Designing a minibinder against an archaeal Toprim domain-containing protein

Target sequence, possibly a single domain of the protein: MNDEKFLSLLDSLIEINENTPVIVEGIRDEKALRKIGLKGKIIIFNRGKSLYDFSEIISNLYNEVIILFDNDRRGRYLTRYVSRILESKGVRVNLEYRDFIFSMLEMKGIEEISTFYEESIERRINGKRRRMQ

Starting binder: GEDDDRREAERFFEEARGLFQFFLRAARRRAERRIAARSFSPGERQAAYDREADKAQDRFKEVYARFFPNPRVRRLLFARLDRERRQ

Predicted starting complex, target first:
Amino acid sequence: MNDEKFLSLLDSLIEINENTPVIVEGIRDEKALRKIGLKGKIIIFNRGKSLYDFSEIISNLYNEVIILFDNDRRGRYLTRYVSRILESKGVRVNLEYRDFIFSMLEMKGIEEISTFYEESIERRINGKRRRMQ
Amino acid sequence: GEDDDRREAERFFEEARGLFQFFLRAARRRAERRIAARSFSPGERQAAYDREADKAQDRFKEVYARFFPNPRVRRLLFARLDRERRQ
């Protein structure tokens, strides 16, 4: 895994999130994203609403969203369905971060992202410490 | 003792500085993107750089503390980095 590319991608995600909501499946995903530094709007999928109703509410509030559902059967289903509804209502759906993250990492859930982030930082630190020992 | 803490801070300073500079380079790139997106005066450009650097410094301290648990030595490291940044 290329740690510099991963860390650069996450820096870009932190920046775009200042003005663009990120949509996730659950509270654990949100917590992991906050832990790596996202400060903007994070929207948790509301299971009490239909996919259409959830997507319609989002379309009335935002012109662009970033989707970060998990890379399992349910997450891929949610990604396809929510994306189609939002696009039909004129919302730009950004899947680039999702696609990049899951192509670079053996990660299934967004909640794991903070662990991958910390491991990337740790590898950088441990290289320095091994030379000092 | 206090002398031991200073020696350990000296031993680990370049490690801490290296990671901090990594965070500051990312902050510089963020500031440059913001500046390119609109028209800024020289003073507004400097403020944008300073704001991103401040965020990066806070984030660096939070992250580095997870890998360097000794708070006395960490305080010495951070104080030196703060002084160096103000140069």

Every structure and binding outcome here is a computed prediction, with no experimental measurement behind it.

1. What does R11E do to the starting binder, our first baseline? R11, in the binder's first helix, rests against target M132. Predicted binding is essentially unchanged, so the baseline stays. The glutamate finds no lasting partner, which suggests that the arginine's contact contributes little.

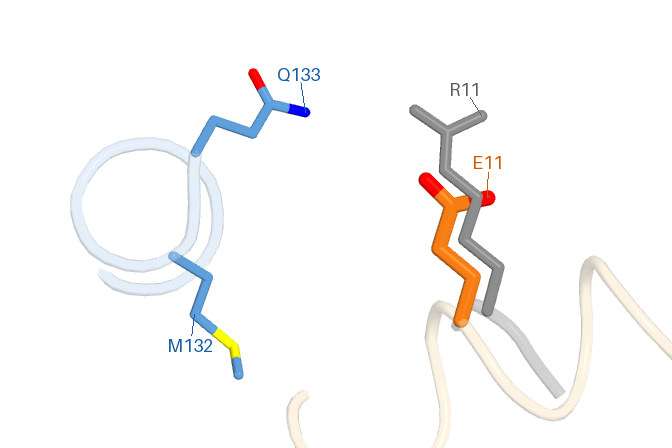
R11E near target M132 and Q133, with the old side chain gray, the new one orange and target residues blue. Dashes in these pictures mark polar contacts in a single prediction; the text follows the consensus of the predictions, so the two can differ.

2. How do E15D, F22R and R59E fare together? Binder E15 lies against target I125, K128 and R129, forming a salt bridge with the last. F22 touches target E4, L7 and R124, while R59, in the second helix, hydrogen-bonds to the backbone of target I36. The modelled interaction gets weaker, with no reliable binding arrangement. Lost reach, lost nonpolar packing or the reversed charge could each be responsible.

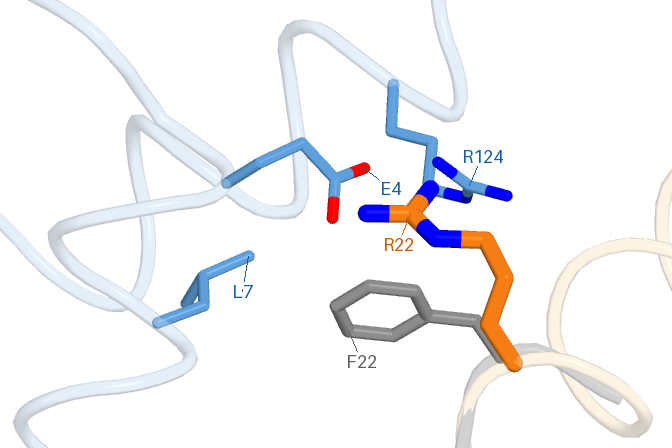
F22R overlaid on the baseline pose, beside target E4, L7 and R124.

3. What about V63Y, F67H and F68M? In the second helix, V63 touches target I121, and F67 covers target I121, E122 and I125, with a backbone hydrogen bond to R129. Binder F68, in the following loop, grazes target R129. The set is expected to hurt, and its placement is uncertain. The target's isoleucines may prefer nonpolar partners to histidine or a bulky tyrosine.

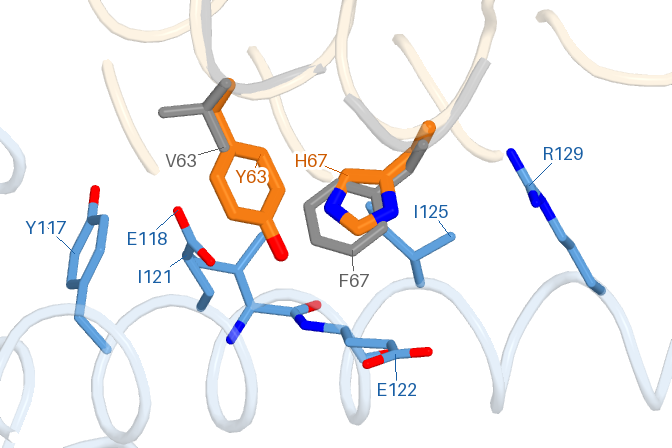
F67H and V63Y overlaid on the baseline pose, near target I121, E122 and I125.

4. What follows from E15Q, F22M and F23W? Binder E15 pairs with target R129, F22 meets target E4, L7 and R124, and F23 brushes target Y117 and I121. Predicted binding is reduced, and no dependable pose emerges. Removing a charge and reshaping two neighboring nonpolar side chains may all contribute.

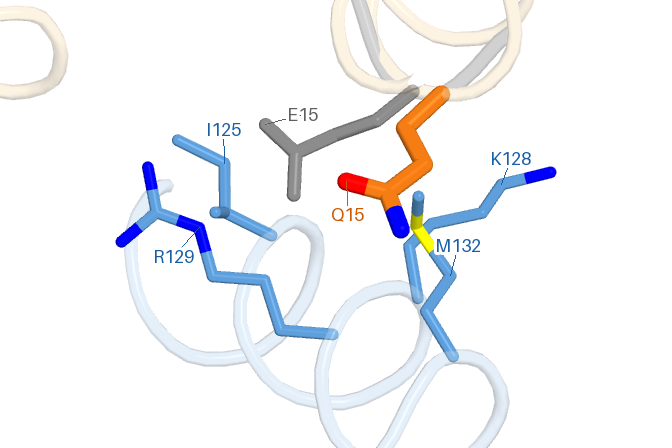
E15Q overlaid on the baseline pose, near target I125, K128 and R129.

5. How does K55E alone affect the complex? K55, in the second helix, forms a salt bridge with target E18. The substitution is predicted to be deleterious, leaving the binder's position unresolved. It probably turns attraction into repulsion, especially as binder E52 already puts a negative charge near that target glutamate.

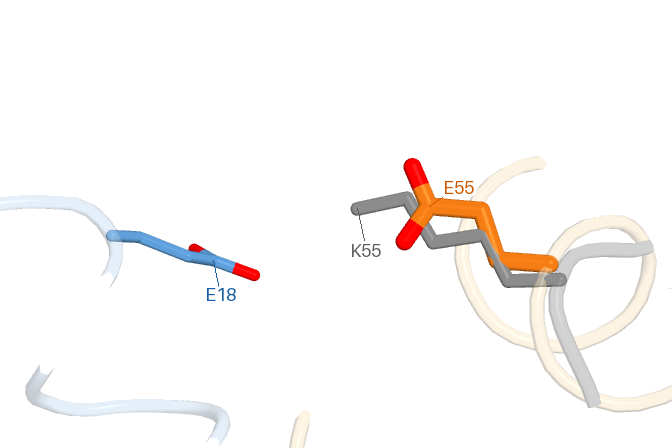
K55E beside target E18.

6. Where do R11A, E15D and F22W lead? Binder R11 touches target M132, binder E15 pairs with target R129, and F22 lies against target E4, L7 and R124. The modelled interaction weakens and has no well-defined geometry. Since R11 was replaceable earlier, the shorter acid or the larger ring seems the likelier cause, though neither is isolated.

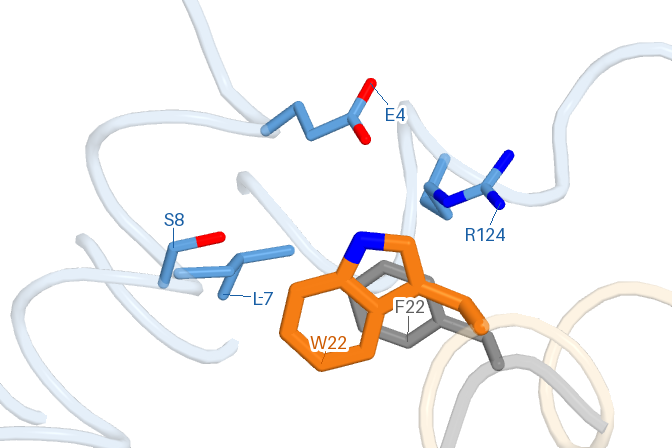
F22W among target E4, L7, S8 and R124.

7. What happens with F22Y by itself? The phenylalanine sits between target L7 and the side chains of target E4 and R124. Adding a hydroxyl is expected to hurt, and the binder cannot be placed with confidence. The site may lack room for the extra polar group, or a partner for it.

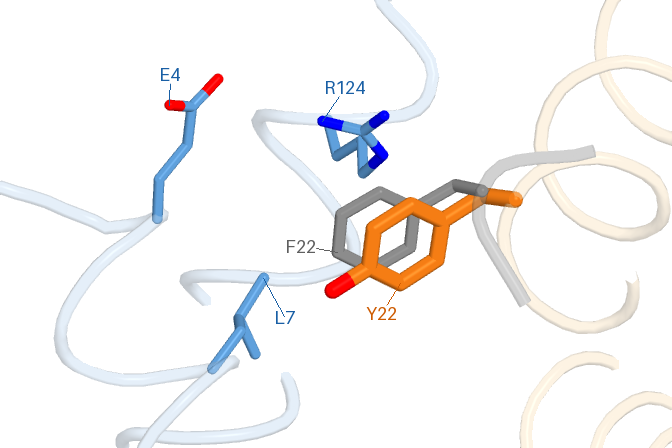
F22Y beside target E4, L7 and R124.

8. And F22S? This removes the ring that contacts target E4, L7 and R124. Predicted binding is reduced, again without a trustworthy pose. Serine probably leaves that surface uncovered, and together with the tyrosine result this suggests a preference for a nonpolar side chain of moderate size.

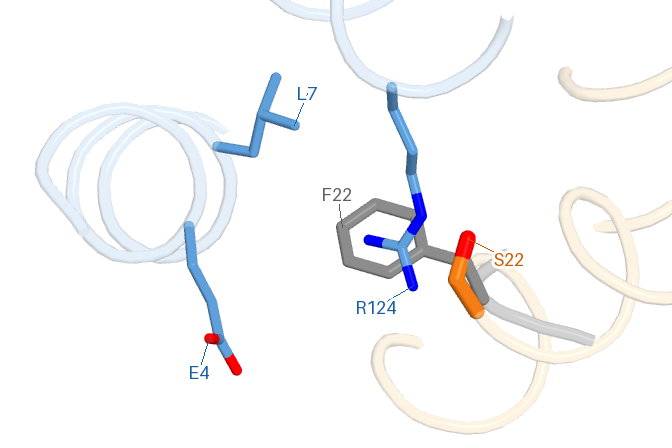
F22S with target E4, L7 and R124.

9. What is the effect of E15Q, R34N and R59N? Binder E15 and R34 form salt bridges with target R129 and E18, respectively, and R59 reaches the backbone of target I36. The combination is predicted to be deleterious, with no clear docking position. Neutral amides cannot form salt bridges, and asparagine may be too short to replace arginine, but the individual costs are unknown.

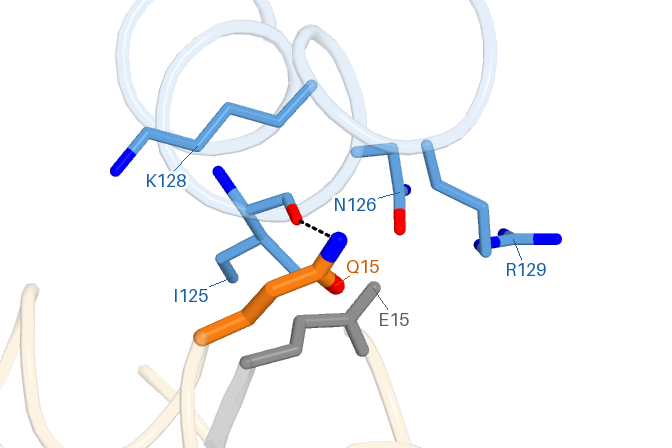
E15Q near target I125, N126, K128 and R129.

10. What does A26F change? This first-helix alanine only just reaches target D11. The substitution is expected to help, and the candidate becomes the baseline. The new ring lies against target S8 and D11, and binder R25 gains a salt bridge with target E4. The larger side chain probably fills space that alanine left open beside the target's first helix.

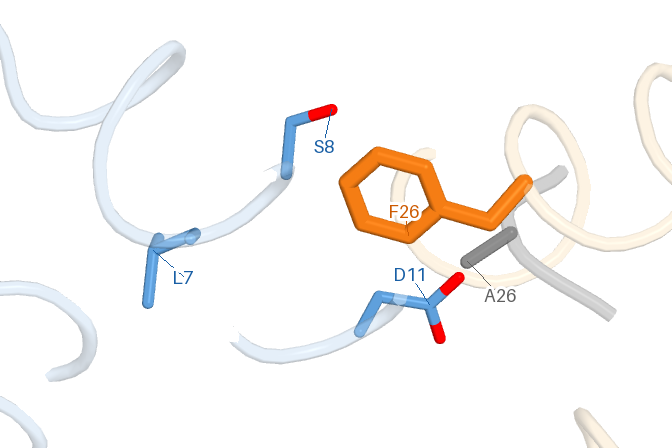
A26F alongside target L7, S8 and D11.

11. How does the new baseline respond to F22L, V63P and F67A? F22 contacts target E4, L7 and R124, V63 contacts target Y117 and I121, and F67 spans target E118, I121, E122 and I125. The modelled interaction gets much weaker, and no credible pose remains. Proline probably distorts the second helix while alanine strips away a broad nonpolar contact, although this candidate cannot separate the three effects.

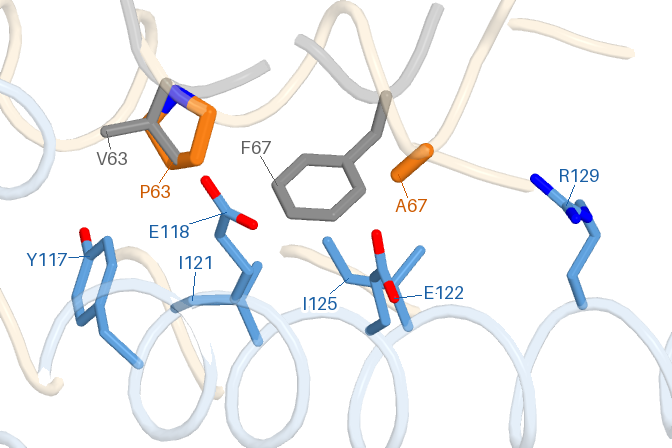
F67A and V63P near target Y117, E118, I121, E122 and I125.

12. What comes of F12N, G18D and F22L? Binder F12 and G18, both in the first helix, have no persistent target contacts, while F22 touches target E4, L7 and R124. Predicted binding is improved, and all three substitutions carry forward. N12 hydrogen-bonds to target R129, L22 keeps target E4 and R124 but loses L7, and D18 has no stable partner. Binder V63 also loses target Y117. The hydrogen bond may help, but no single substitution can take the credit. Leucine at least appears acceptable at position 22.

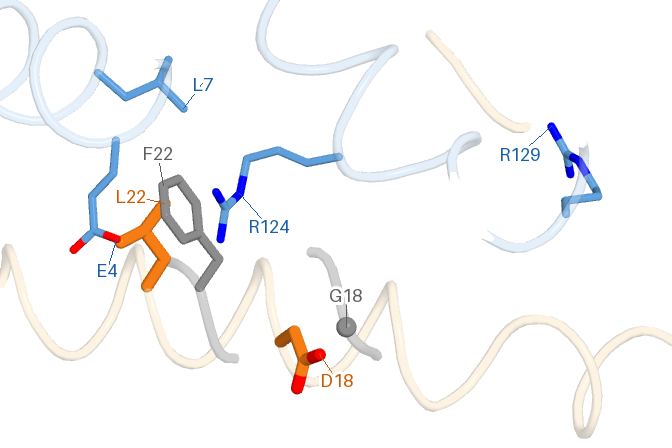
F22L and G18D with target E4, L7, R124 and R129.

13. What do E15R, R29V and Y64R do? Binder E15 now touches target I125 and K128 and hydrogen-bonds to the latter's backbone. R29 hydrogen-bonds to target S8, and Y64 rests on target I125. Together the substitutions are expected to hurt. R15 gains a salt bridge with target E122 and a hydrogen bond to N126, but V29 and R64 make no lasting contacts. Binder L22, V63 and F67 lose target R124, I121 and I125, respectively. New contacts, including one between binder R34 and target E15, apparently fail to make up for the lost packing.

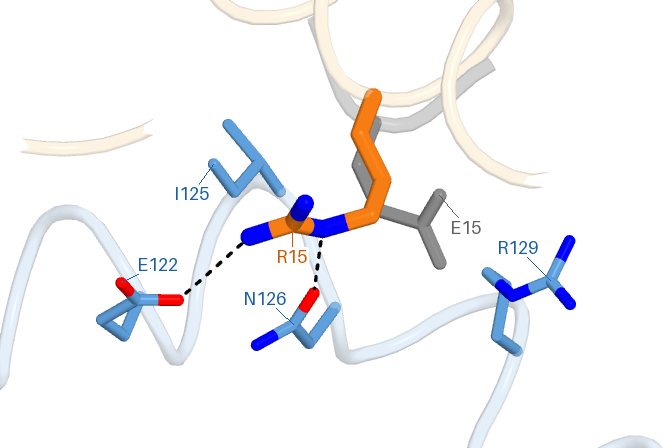
E15R near target E122, I125, N126 and R129, with the earlier binder overlaid on the candidate's pose.

14. What results from R11E, E15G and R34Q? In the baseline, R11 skims target M132, binder E15 contacts target I125 and K128, and R34 has no regular partner. The modelled interaction gets stronger, making this the new baseline. E11 forms a salt bridge with target R129, lies along R130, R131 and M132, and hydrogen-bonds to the backbones of R130 and M132. G15 makes only faint contact and Q34 none that lasts, while binder D18 now touches target K128 and pairs with R124. R11E alone was neutral in the starting binder, so context seems to matter. Perhaps glycine makes room for this basic stretch of the target to approach both acids.

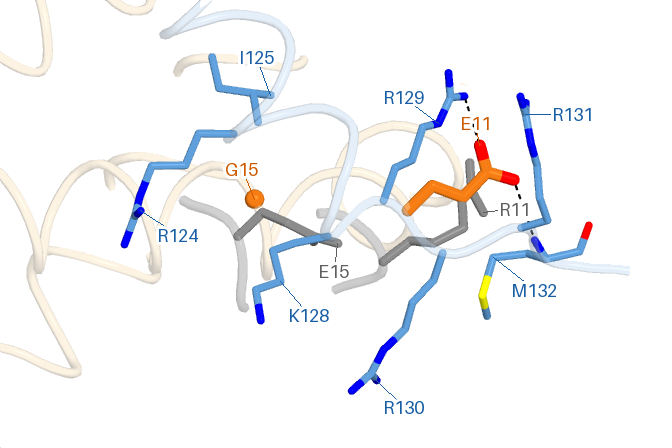
R11E and E15G beside target R124, I125 and K128 through M132.

15. How do L19K, R30N and F68R perform? L19, in the first helix, covers target I121 and I125, and F68 also touches target I125. R30 forms a salt bridge with target D11 and contacts target E15. Predicted binding is sharply reduced, with no convincing arrangement of the complex. Putting two charges against isoleucines while removing a salt bridge is a plausible explanation.

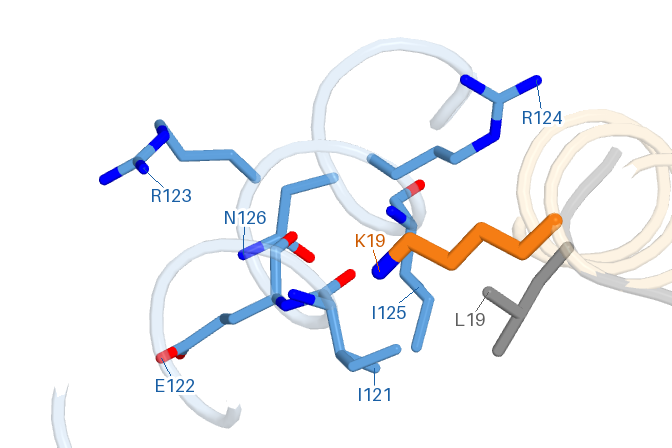
L19K overlaid on the baseline pose, beside target I121 through N126.

16. What about L19V on its own? The leucine touches both target I121 and I125. This substitution is predicted to be deleterious. Valine keeps only I121, and binder D18 loses its packing against target R124. Small gains, binder E11 against target R129 and V63 against target Y117, do not appear to compensate. Position 19 probably needs leucine's reach as well as its nonpolar character.

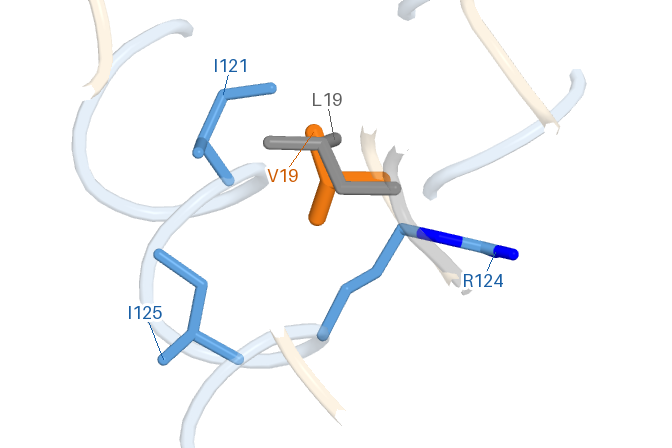
L19V near target I121, R124 and I125.

17. What happens with F26L, R33Q and F67Q? F26 lies against target L7, S8 and D11, R33 pairs with target E15, and F67 covers target E118, I121, E122 and I125. The set is expected to hurt substantially. L26 no longer reaches target L7, Q33 loses the salt bridge, and binder R66 loses its own with target E118. Q67 still touches target I121, E122 and I125 and hydrogen-bonds to the backbone of E118, but an amide is probably a poor substitute for a ring against isoleucines. The damage may be shared.

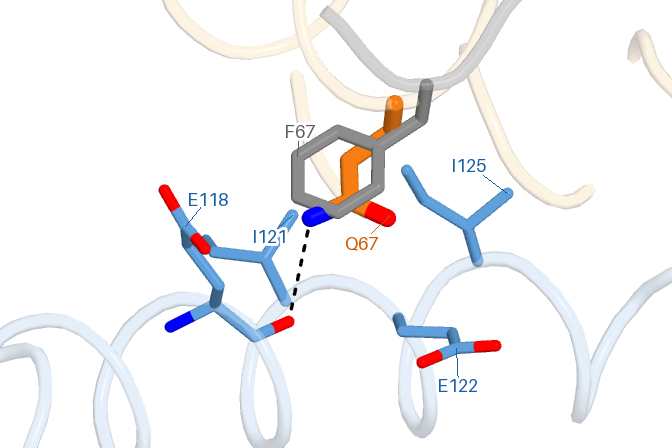
F67Q against target E118, I121, E122 and I125.

18. How do E11Q, R25V and F26Y compare with the baseline? Binder E11 pairs with target R129 and contacts R130 through M132. R25 pairs with target E4, despite sitting near the like-charged target R124, and F26 covers target L7, S8 and D11. The modelled interaction gets weaker. Y26 retains the packing and adds hydrogen bonds to the backbones of target E4 and S8. However, Q11 keeps only contact with target R129 and a backbone hydrogen bond to R130, V25 has no steady partner, and binder L22 loses target E4. The two missing salt bridges may outweigh anything tyrosine adds.

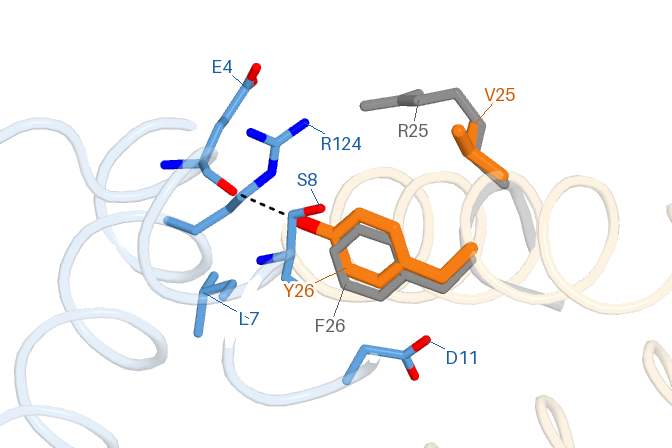
F26Y and R25V near target E4, L7, S8, D11 and R124.

The best design overall is candidate 14, which carries R11E, F12N, E15G, G18D, F22L, A26F and R34Q. Its predicted binding is far better than the starting binder's, and its interface is modelled with confidence.

Final binder: GEDDDRREAEENFEGARDLFQLFLRFARRRAERQIAARSFSPGERQAAYDREADKAQDRFKEVYARFFPNPRVRRLLFARLDRERRQ

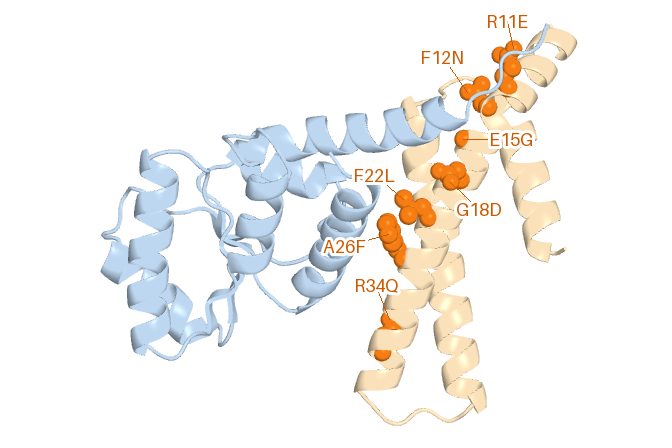
The final complex, with the target pale blue, the binder pale orange and side chains that differ from the start as orange spheres.

For this target, the predictions favor nonpolar cover over its I121 and I125, supplied by binder L19, F23, V63, Y64, F67 and F68. Against the target's first helix, they favor a large ring at binder position 26 and a moderately sized nonpolar residue at 22. These preferences are best isolated at positions 19, 22 and 26, while most others rest on combined substitutions or modelled contacts.

Around that core, the predictions favor complementary charges. Binder acids at 11 and 18, in a design with glycine at 15, meet the target's basic stretch from R124 to R131. Binder arginines at 25, 30, 33 and 66 pair with target E4, D11, E15 and E118, respectively, and those at 29 and 59 supply hydrogen bonds. The models argue against shortening binder L19, placing tyrosine or serine at 22, or putting an acid at 55. With less certainty, they also discourage charged or polar residues against the target's isoleucines, proline within the second helix, and trading established salt bridges for neutral side chains.